Researcher: The target is dethiobiotin synthase from Pasteurellaceae: MGKVLFVSGIDTDIGKSIATGYYAKHLMQQGYSVITQKMVQTGCQDISTDIIVHRKIQGIALTEEDRQGITCPYLFDYPCSPHLSARLQQTCIDEKTIEKSTALLAQNYDYVLLEGAGA

The starting nanobody, numbered sequentially along its chain, is: QVQLVESGGGLVQAGGSLRLSCAASGRTFSDLNMGWFRQAQGKEREFVATIRGSSGSTYYTNSVKGRFTISRDDATNTVYLQMNSLKPEDTAIYYCAAADRGSIAALHFSDSAKYWGQGTQVTVSS

Predicted structure:
Amino acid sequence: MGKVLFVSGIDTDIGKSIATGYYAKHLMQQGYSVITQKMVQTGCQDISTDIIVHRKIQGIALTEEDRQGITCPYLFDYPCSPHLSARLQQTCIDEKTIEKSTALLAQNYDYVLLEGAGA
Amino acid sequence: QVQLVESGGGLVQAGGSLRLSCAASGRTFSDLNMGWFRQAQGKEREFVATIRGSSGSTYYTNSVKGRFTISRDDATNTVYLQMNSLKPEDTAIYYCAAADRGSIAALHFSDSAKYWGQGTQVTVSS
């Protein structure tokens, strides 16, 4: 089972994405398999823009898990808080779906870096 | 609530094709992500394919890539699974499933998908 590390304490959303990406790159340079995850993102379609930033910094293409939506289990079109976006899109955020998504990643990678939600 | 009704299952020889249909009702179809699961006798229900309501983007489990195609028709509120080059290992009950637009990930876990059809049997003879 891979280790799940939380990335937090950063003031801006873009700062978090850059920090998460470089931390992932750092671990990859040490020889580990590494994936990043956002539990929820708003203002996006199909693929989390923060995940795209992470993959660019890591120097890799989008993964199968990215295409599955596992690396961002809840993704909303509206560019507002996760609570409001979920209500507007009639979606209940299910923490068990997030937990299963994280567990699946941890089975396949040495490290899973969870980027904290901005809202 | 969402109601899902599958059709199109049956008996087919290996190498053959079938097209499954799933009619959805009770909610705006474009607000739903749709998918197919299957359950072989004695096995757990497993993910087969998903299609997003927003973009129509698709994803497939590895064992069906290149053989199965999921599609949706918003005018008739129907999702399809075109199954080509069928193998005996594809024998299963096929279930249509749906999840809220905000989460495609729920359609990768059988205990996370929100809405289910009753299933349609596909049997592939050798």

Modeller: All structures and outcomes here are computed predictions, not measurements.

Researcher: In the first round, would Y to W at position 59 and S to N at 112 make the binder hold on more firmly?

Modeller: No, less firmly, by prediction. In CDR2, Y59 hydrogen-bonds to target E64 and Q68; tryptophan touches both but bonds to neither, perhaps for want of a hydroxyl. In CDR3, N112 keeps serine's bonds to target T97 and K100 and adds D94, yet the pair loses overall.

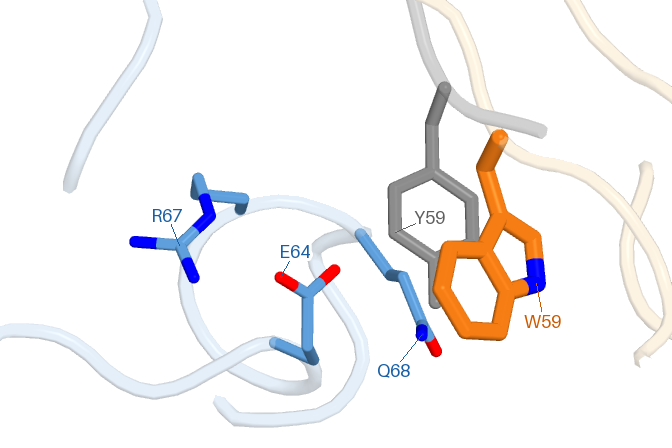
Y to W at 59 near target E64, R67 and Q68, with the old side chain gray, the new orange and target residues blue. In every panel, a dashed line is a polar contact in that particular model; only those that persist from model to model count as bonds in the text.

Researcher: Do R to K at 27 and S to R at 103 improve on the starting design?

Modeller: No, the prediction is a regression. Position 27, in CDR1, only grazes the target either way. In CDR3, R103 still meets target Y74 and reaches T91 and T97, but loses serine's hydrogen bond to the P73 backbone. A long side chain may fit poorly here.

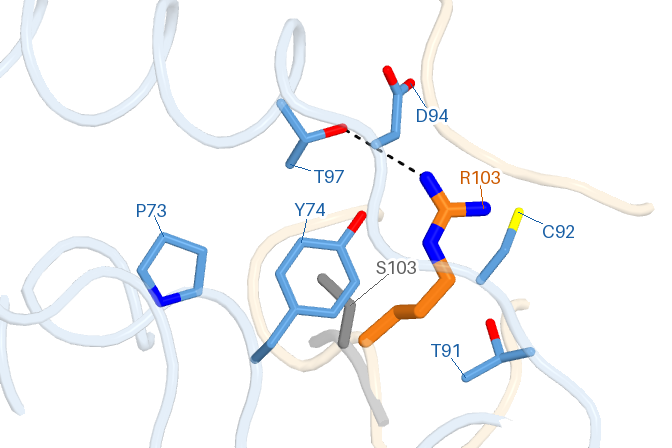
S to R at 103, with target P73, Y74, T91 and T97.

Researcher: Would D to H at 100 and S to V at 103 be a gain or a loss?

Modeller: A large predicted loss, with no reliable placement of the binder. Its D100 originally rests against target Q90 and T91. Valine cannot make the hydroxyl bond of S103, but either substitution could be responsible.

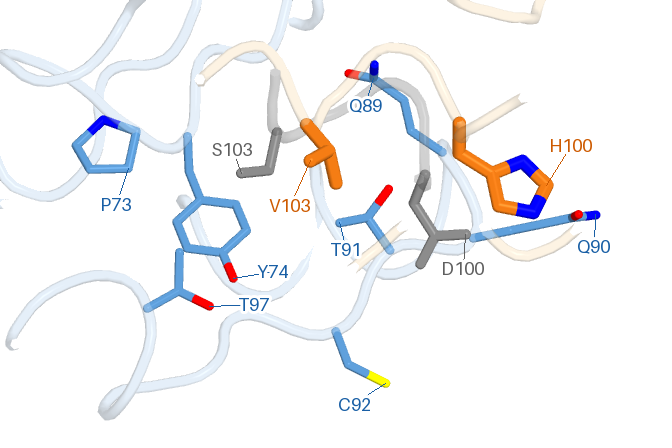
D to H at 100 and S to V at 103, with target P73, Y74, Q90 and T91.

Researcher: Would I to V at 104 and F to Y at 109, both in CDR3, tighten the hold?

Modeller: Yes, the modelled hold is firmer, and this becomes the running best. Isoleucine only brushes the target, whereas the smaller V104 nestles against its G69, P73 and L75, with a backbone hydrogen bond to P73. Y109 gives up phenylalanine's contacts with target I70 and L104, but stays against the helix carrying K100 and hydrogen-bonds to its S101. Closer fit and the added hydroxyl may both help.

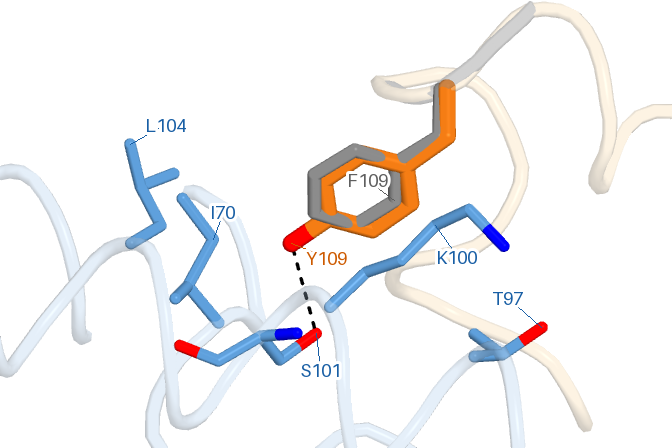
F to Y at 109, with target I70, T97, K100, S101 and L104.

Researcher: Are Y to L at 59 and D to R at 111 an improvement on that?

Modeller: No, a large predicted regression, without a dependable pose. Binder Y59 now bonds to the target's R67 backbone, which leucine's side chain cannot do. In CDR3, D111 forms a salt bridge with target K100, so arginine would plausibly turn attraction into repulsion.

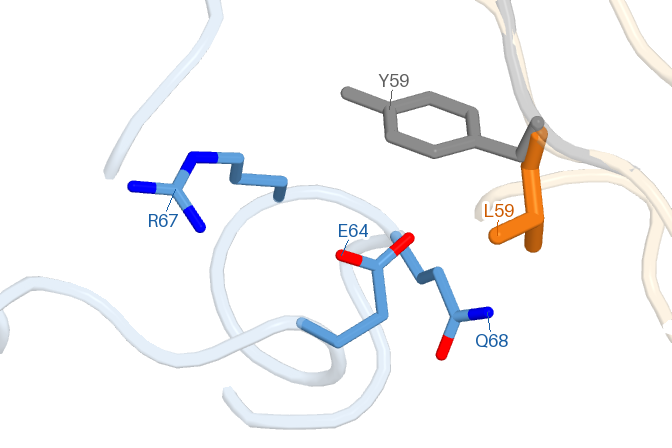
Y to L at 59, laid onto the earlier design's pose, with target E64, R67 and Q68.

Researcher: Gain or loss for Y to F at 59 with S to T at 103?

Modeller: A large computed loss. F59 still lies against target R67 and Q68 but lacks the hydroxyl that bonds to the R67 backbone. T103 touches target Y74 as serine does, while binder V104 loses target G69. The missing hydroxyl and threonine's extra methyl are both suspects.

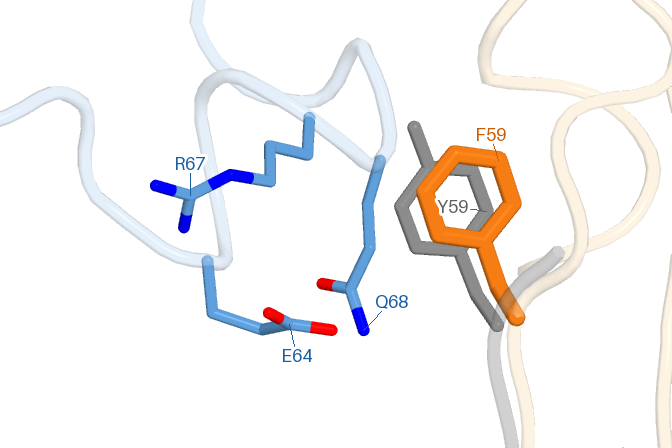
Y to F at 59, with target E64, R67 and Q68.

Researcher: Would S to T at 103 with V to Y at 104 give a firmer grip?

Modeller: No, a far weaker one is predicted, with no trustworthy pose. Tyrosine may be too large for valine's place among target G69, P73 and L75. However, T103 appears in the previous loss too, so it may share the blame.

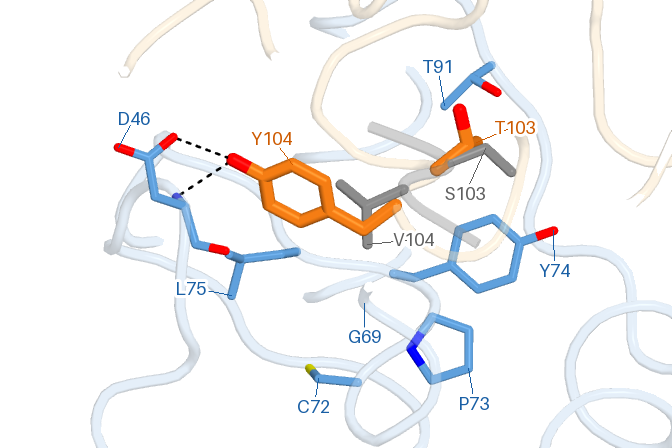
S to T at 103 and V to Y at 104, with target G69, P73, Y74 and L75.

Researcher: Do S to N at 57 and V to A at 104 improve binding?

Modeller: No, predicted binding declines. In CDR2, N57 hydrogen-bonds to target D46, which serine hardly reaches in the running best. A104 keeps the backbone bond to target P73 but loses valine's close fit against G69, P73 and L75, probably because a lone methyl leaves the space underfilled.

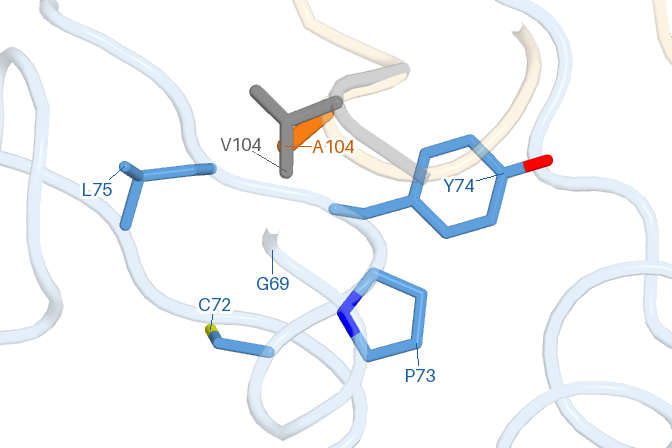
V to A at 104, with target G69, P73 and L75.

Researcher: Would S to I at 54 and D to K at 100 be a gain or a loss?

Modeller: Neither, by prediction, so the running best stays. Position 54, in CDR2, only skims the target in both forms. The binder's new lysine keeps aspartate's contact with target T91 and adds a bond to the Q90 backbone. Tolerating a reversal suggests that charge matters little here.

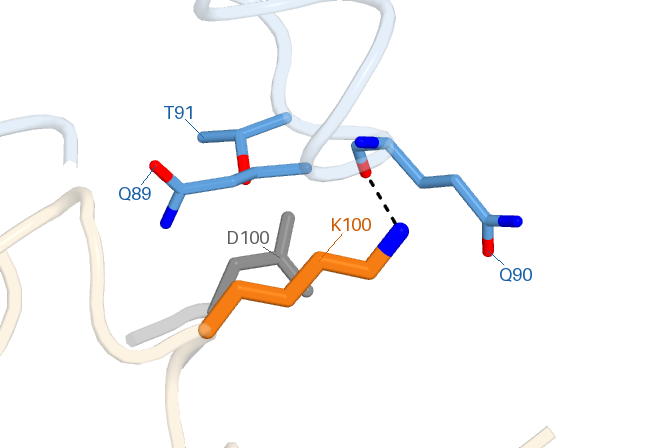
D to K at 100, with target Q89, Q90 and T91.

Researcher: Would the binder hold more firmly with Y to L at 59 and V to A at 104?

Modeller: No, less firmly in the prediction. L59 touches target R67 and Q68 without tyrosine's hydrogen bond, and A104 again retains only its backbone bond to target P73. Since a pose survives with L59 here, D to R at 111 looks the likelier cause of the collapse in round five.

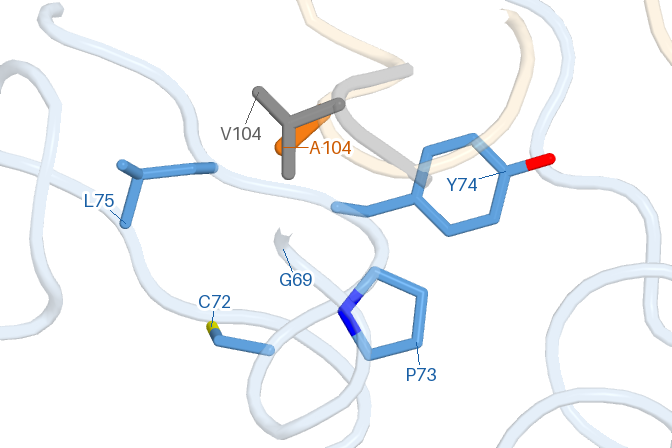
V to A at 104, with target G69, P73, Y74 and L75.

Researcher: Do H to Y at 108 and S to T at 112 represent an improvement?

Modeller: Yes, a predicted improvement, and both carry forward. In CDR3, Y108 keeps histidine's hydrogen bond to the target's Q68 backbone, and its larger ring also reaches I70. T112 gives up serine's bond to target T97 but leans on both K96 and T97. Added nonpolar contact may explain the gain, though neither substitution is tested alone.

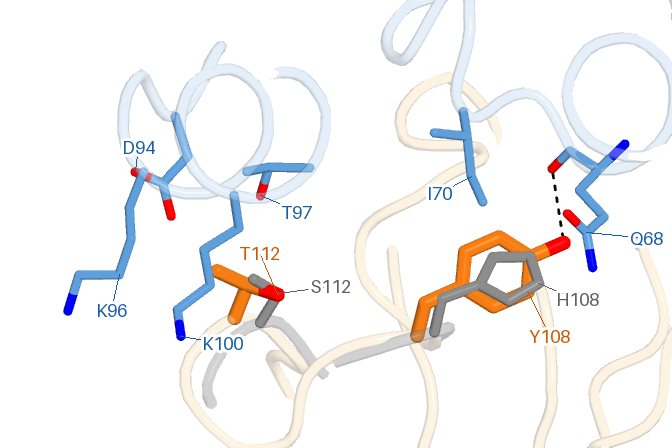
H to Y at 108 and S to T at 112, with target Q68, I70, K96 and T97.

Researcher: Is G to P at 102 with Y to V at 108 a gain or a loss?

Modeller: A large predicted loss, leaving the binder's placement uncertain. In CDR3, G102 makes a backbone hydrogen bond with L75 on a target strand. Proline has no amide hydrogen and restricts the loop, which could disrupt that pairing. Valine, meanwhile, probably cannot span target Q68 and I70 as Y108 does.

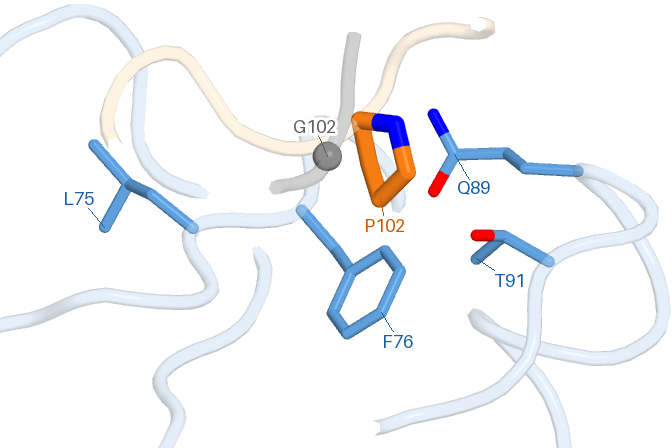
G to P at 102, with target L75, F76, Q89 and T91.

Researcher: Would Y to K at 59 and Y to A at 109 strengthen the hold?

Modeller: No, the computed hold is far weaker. A109 has no lasting target contact, where tyrosine covers target K100 and S101. K59 leaves target R67 and Q68 for a salt bridge with D46, while binder R52 and S55 lose their salt bridge and hydrogen bond, respectively, to that aspartate. The lysine may simply displace existing partners.

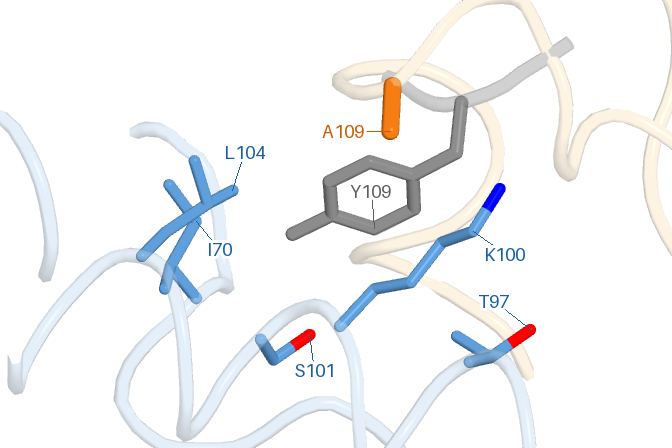
Y to A at 109, with target T97, K100, S101 and L104.

Researcher: Are G to K at 102 and Y to D at 108 an improvement?

Modeller: No, a large predicted regression, with no convincing pose. Aspartate replaces the ring beside the target's nonpolar I70 with a charge, and lysine brings another near its L75 and F76. Either could be costly, and both rounds that remove Y108 also alter 102, so the effects are tangled.

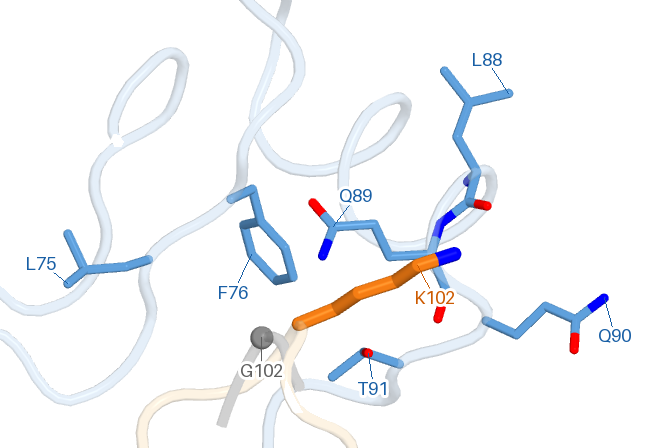
G to K at 102, laid onto the earlier design's pose, with target L75, F76 and T91.

Researcher: Would R to F at 101 and Y to V at 109 be a gain or a loss?

Modeller: A large modelled loss. In CDR3, F101 meets target F76 and Y78 but forfeits arginine's salt bridge with D77. V109 touches target K100 without tyrosine's bond to S101, and binder Y108 loses its bond to target Q68. The new aromatic contacts apparently cannot repay those losses.

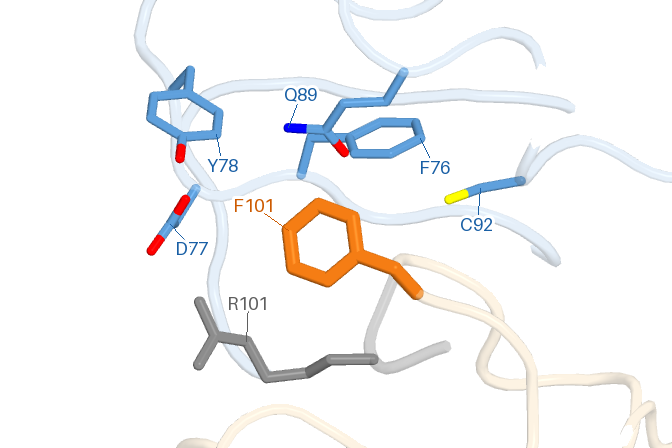
R to F at 101, with target F76, D77 and Y78.

Researcher: Would R to G at 27 and S to A at 57 make the grip firmer?

Modeller: No, it is predicted to be about as firm, and neither is kept. Binder R27 only grazes target Q89, and S57 target D46. Their replacements make no consistent contact, so there seems little to lose at either position.

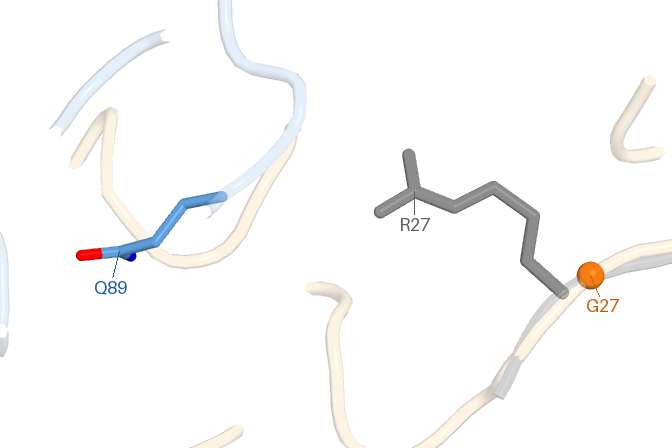
R to G at 27, with target Q89.

Researcher: Do S to R at 55 and G to M at 102 improve binding?

Modeller: Yes, a predicted improvement and a new running best. In CDR2, R55 exchanges serine's hydrogen bond to target D46 for a salt bridge, alongside the one from binder R52. M102 preserves the backbone bond to target L75 and lays a flexible, nonpolar side chain against Y74 and F76. So 102 has room for more than glycine, though the credit for the gain cannot be divided.

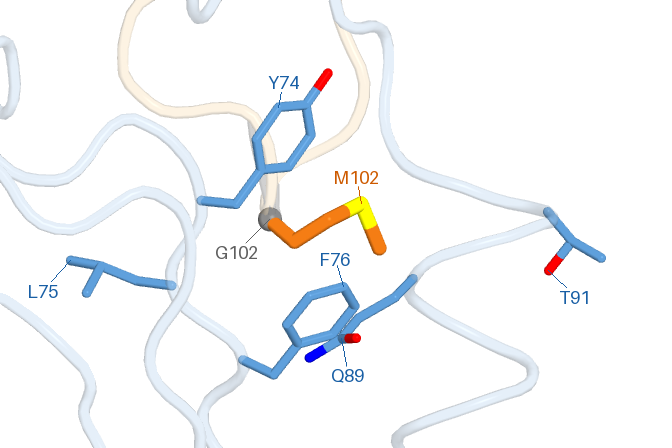
G to M at 102, with target Y74, L75 and F76.

Researcher: Which design is best overall?

Modeller: That one, which carries R55, M102, V104, Y108, Y109 and T112. It is predicted to bind far better than the start, with a confidently modelled interface.

Its sequence is: QVQLVESGGGLVQAGGSLRLSCAASGRTFSDLNMGWFRQAQGKEREFVATIRGSRGSTYYTNSVKGRFTISRDDATNTVYLQMNSLKPEDTAIYYCAAADRMSVAALYYSDTAKYWGQGTQVTVSS

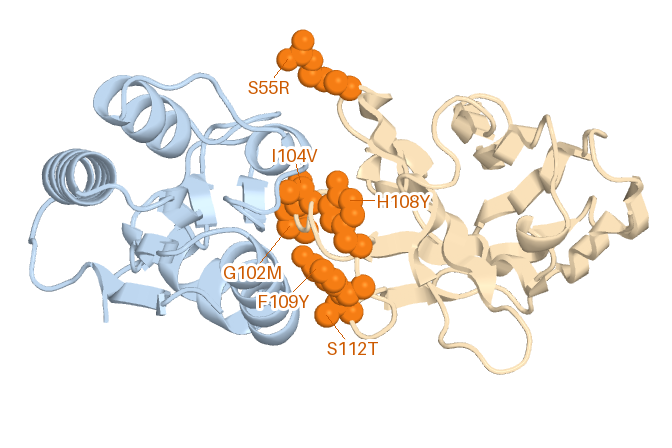
The final complex, with the target pale blue, the binder pale orange and side chains that differ from the start as orange spheres.

Researcher: What does this target want from a binder?

Modeller: The predictions favor a CDR3 whose backbone bonds to target L75 and P73 through positions 102 and 104, with methionine at 102, a small serine at 103 and a snug valine at 104. They favor tyrosines at 59, 108 and 109, combining ring contact with hydrogen bonds to target R67, Q68 and S101 respectively, and threonine at 112 against the target helix. Charges should be complementary: arginines at 52 and 55 for target D46, arginine at 101 for target D77, and aspartate at 111 for target K100. Binder positions 27, 54 and 57 look permissive, and 100 accepts lysine.

Because the substitutions come in pairs, the cautions are inferences. The predictions argue against replacing those tyrosines or S103, making 104 much larger or smaller, putting proline or lysine at 102, and removing or reversing the charges at 101 and 111.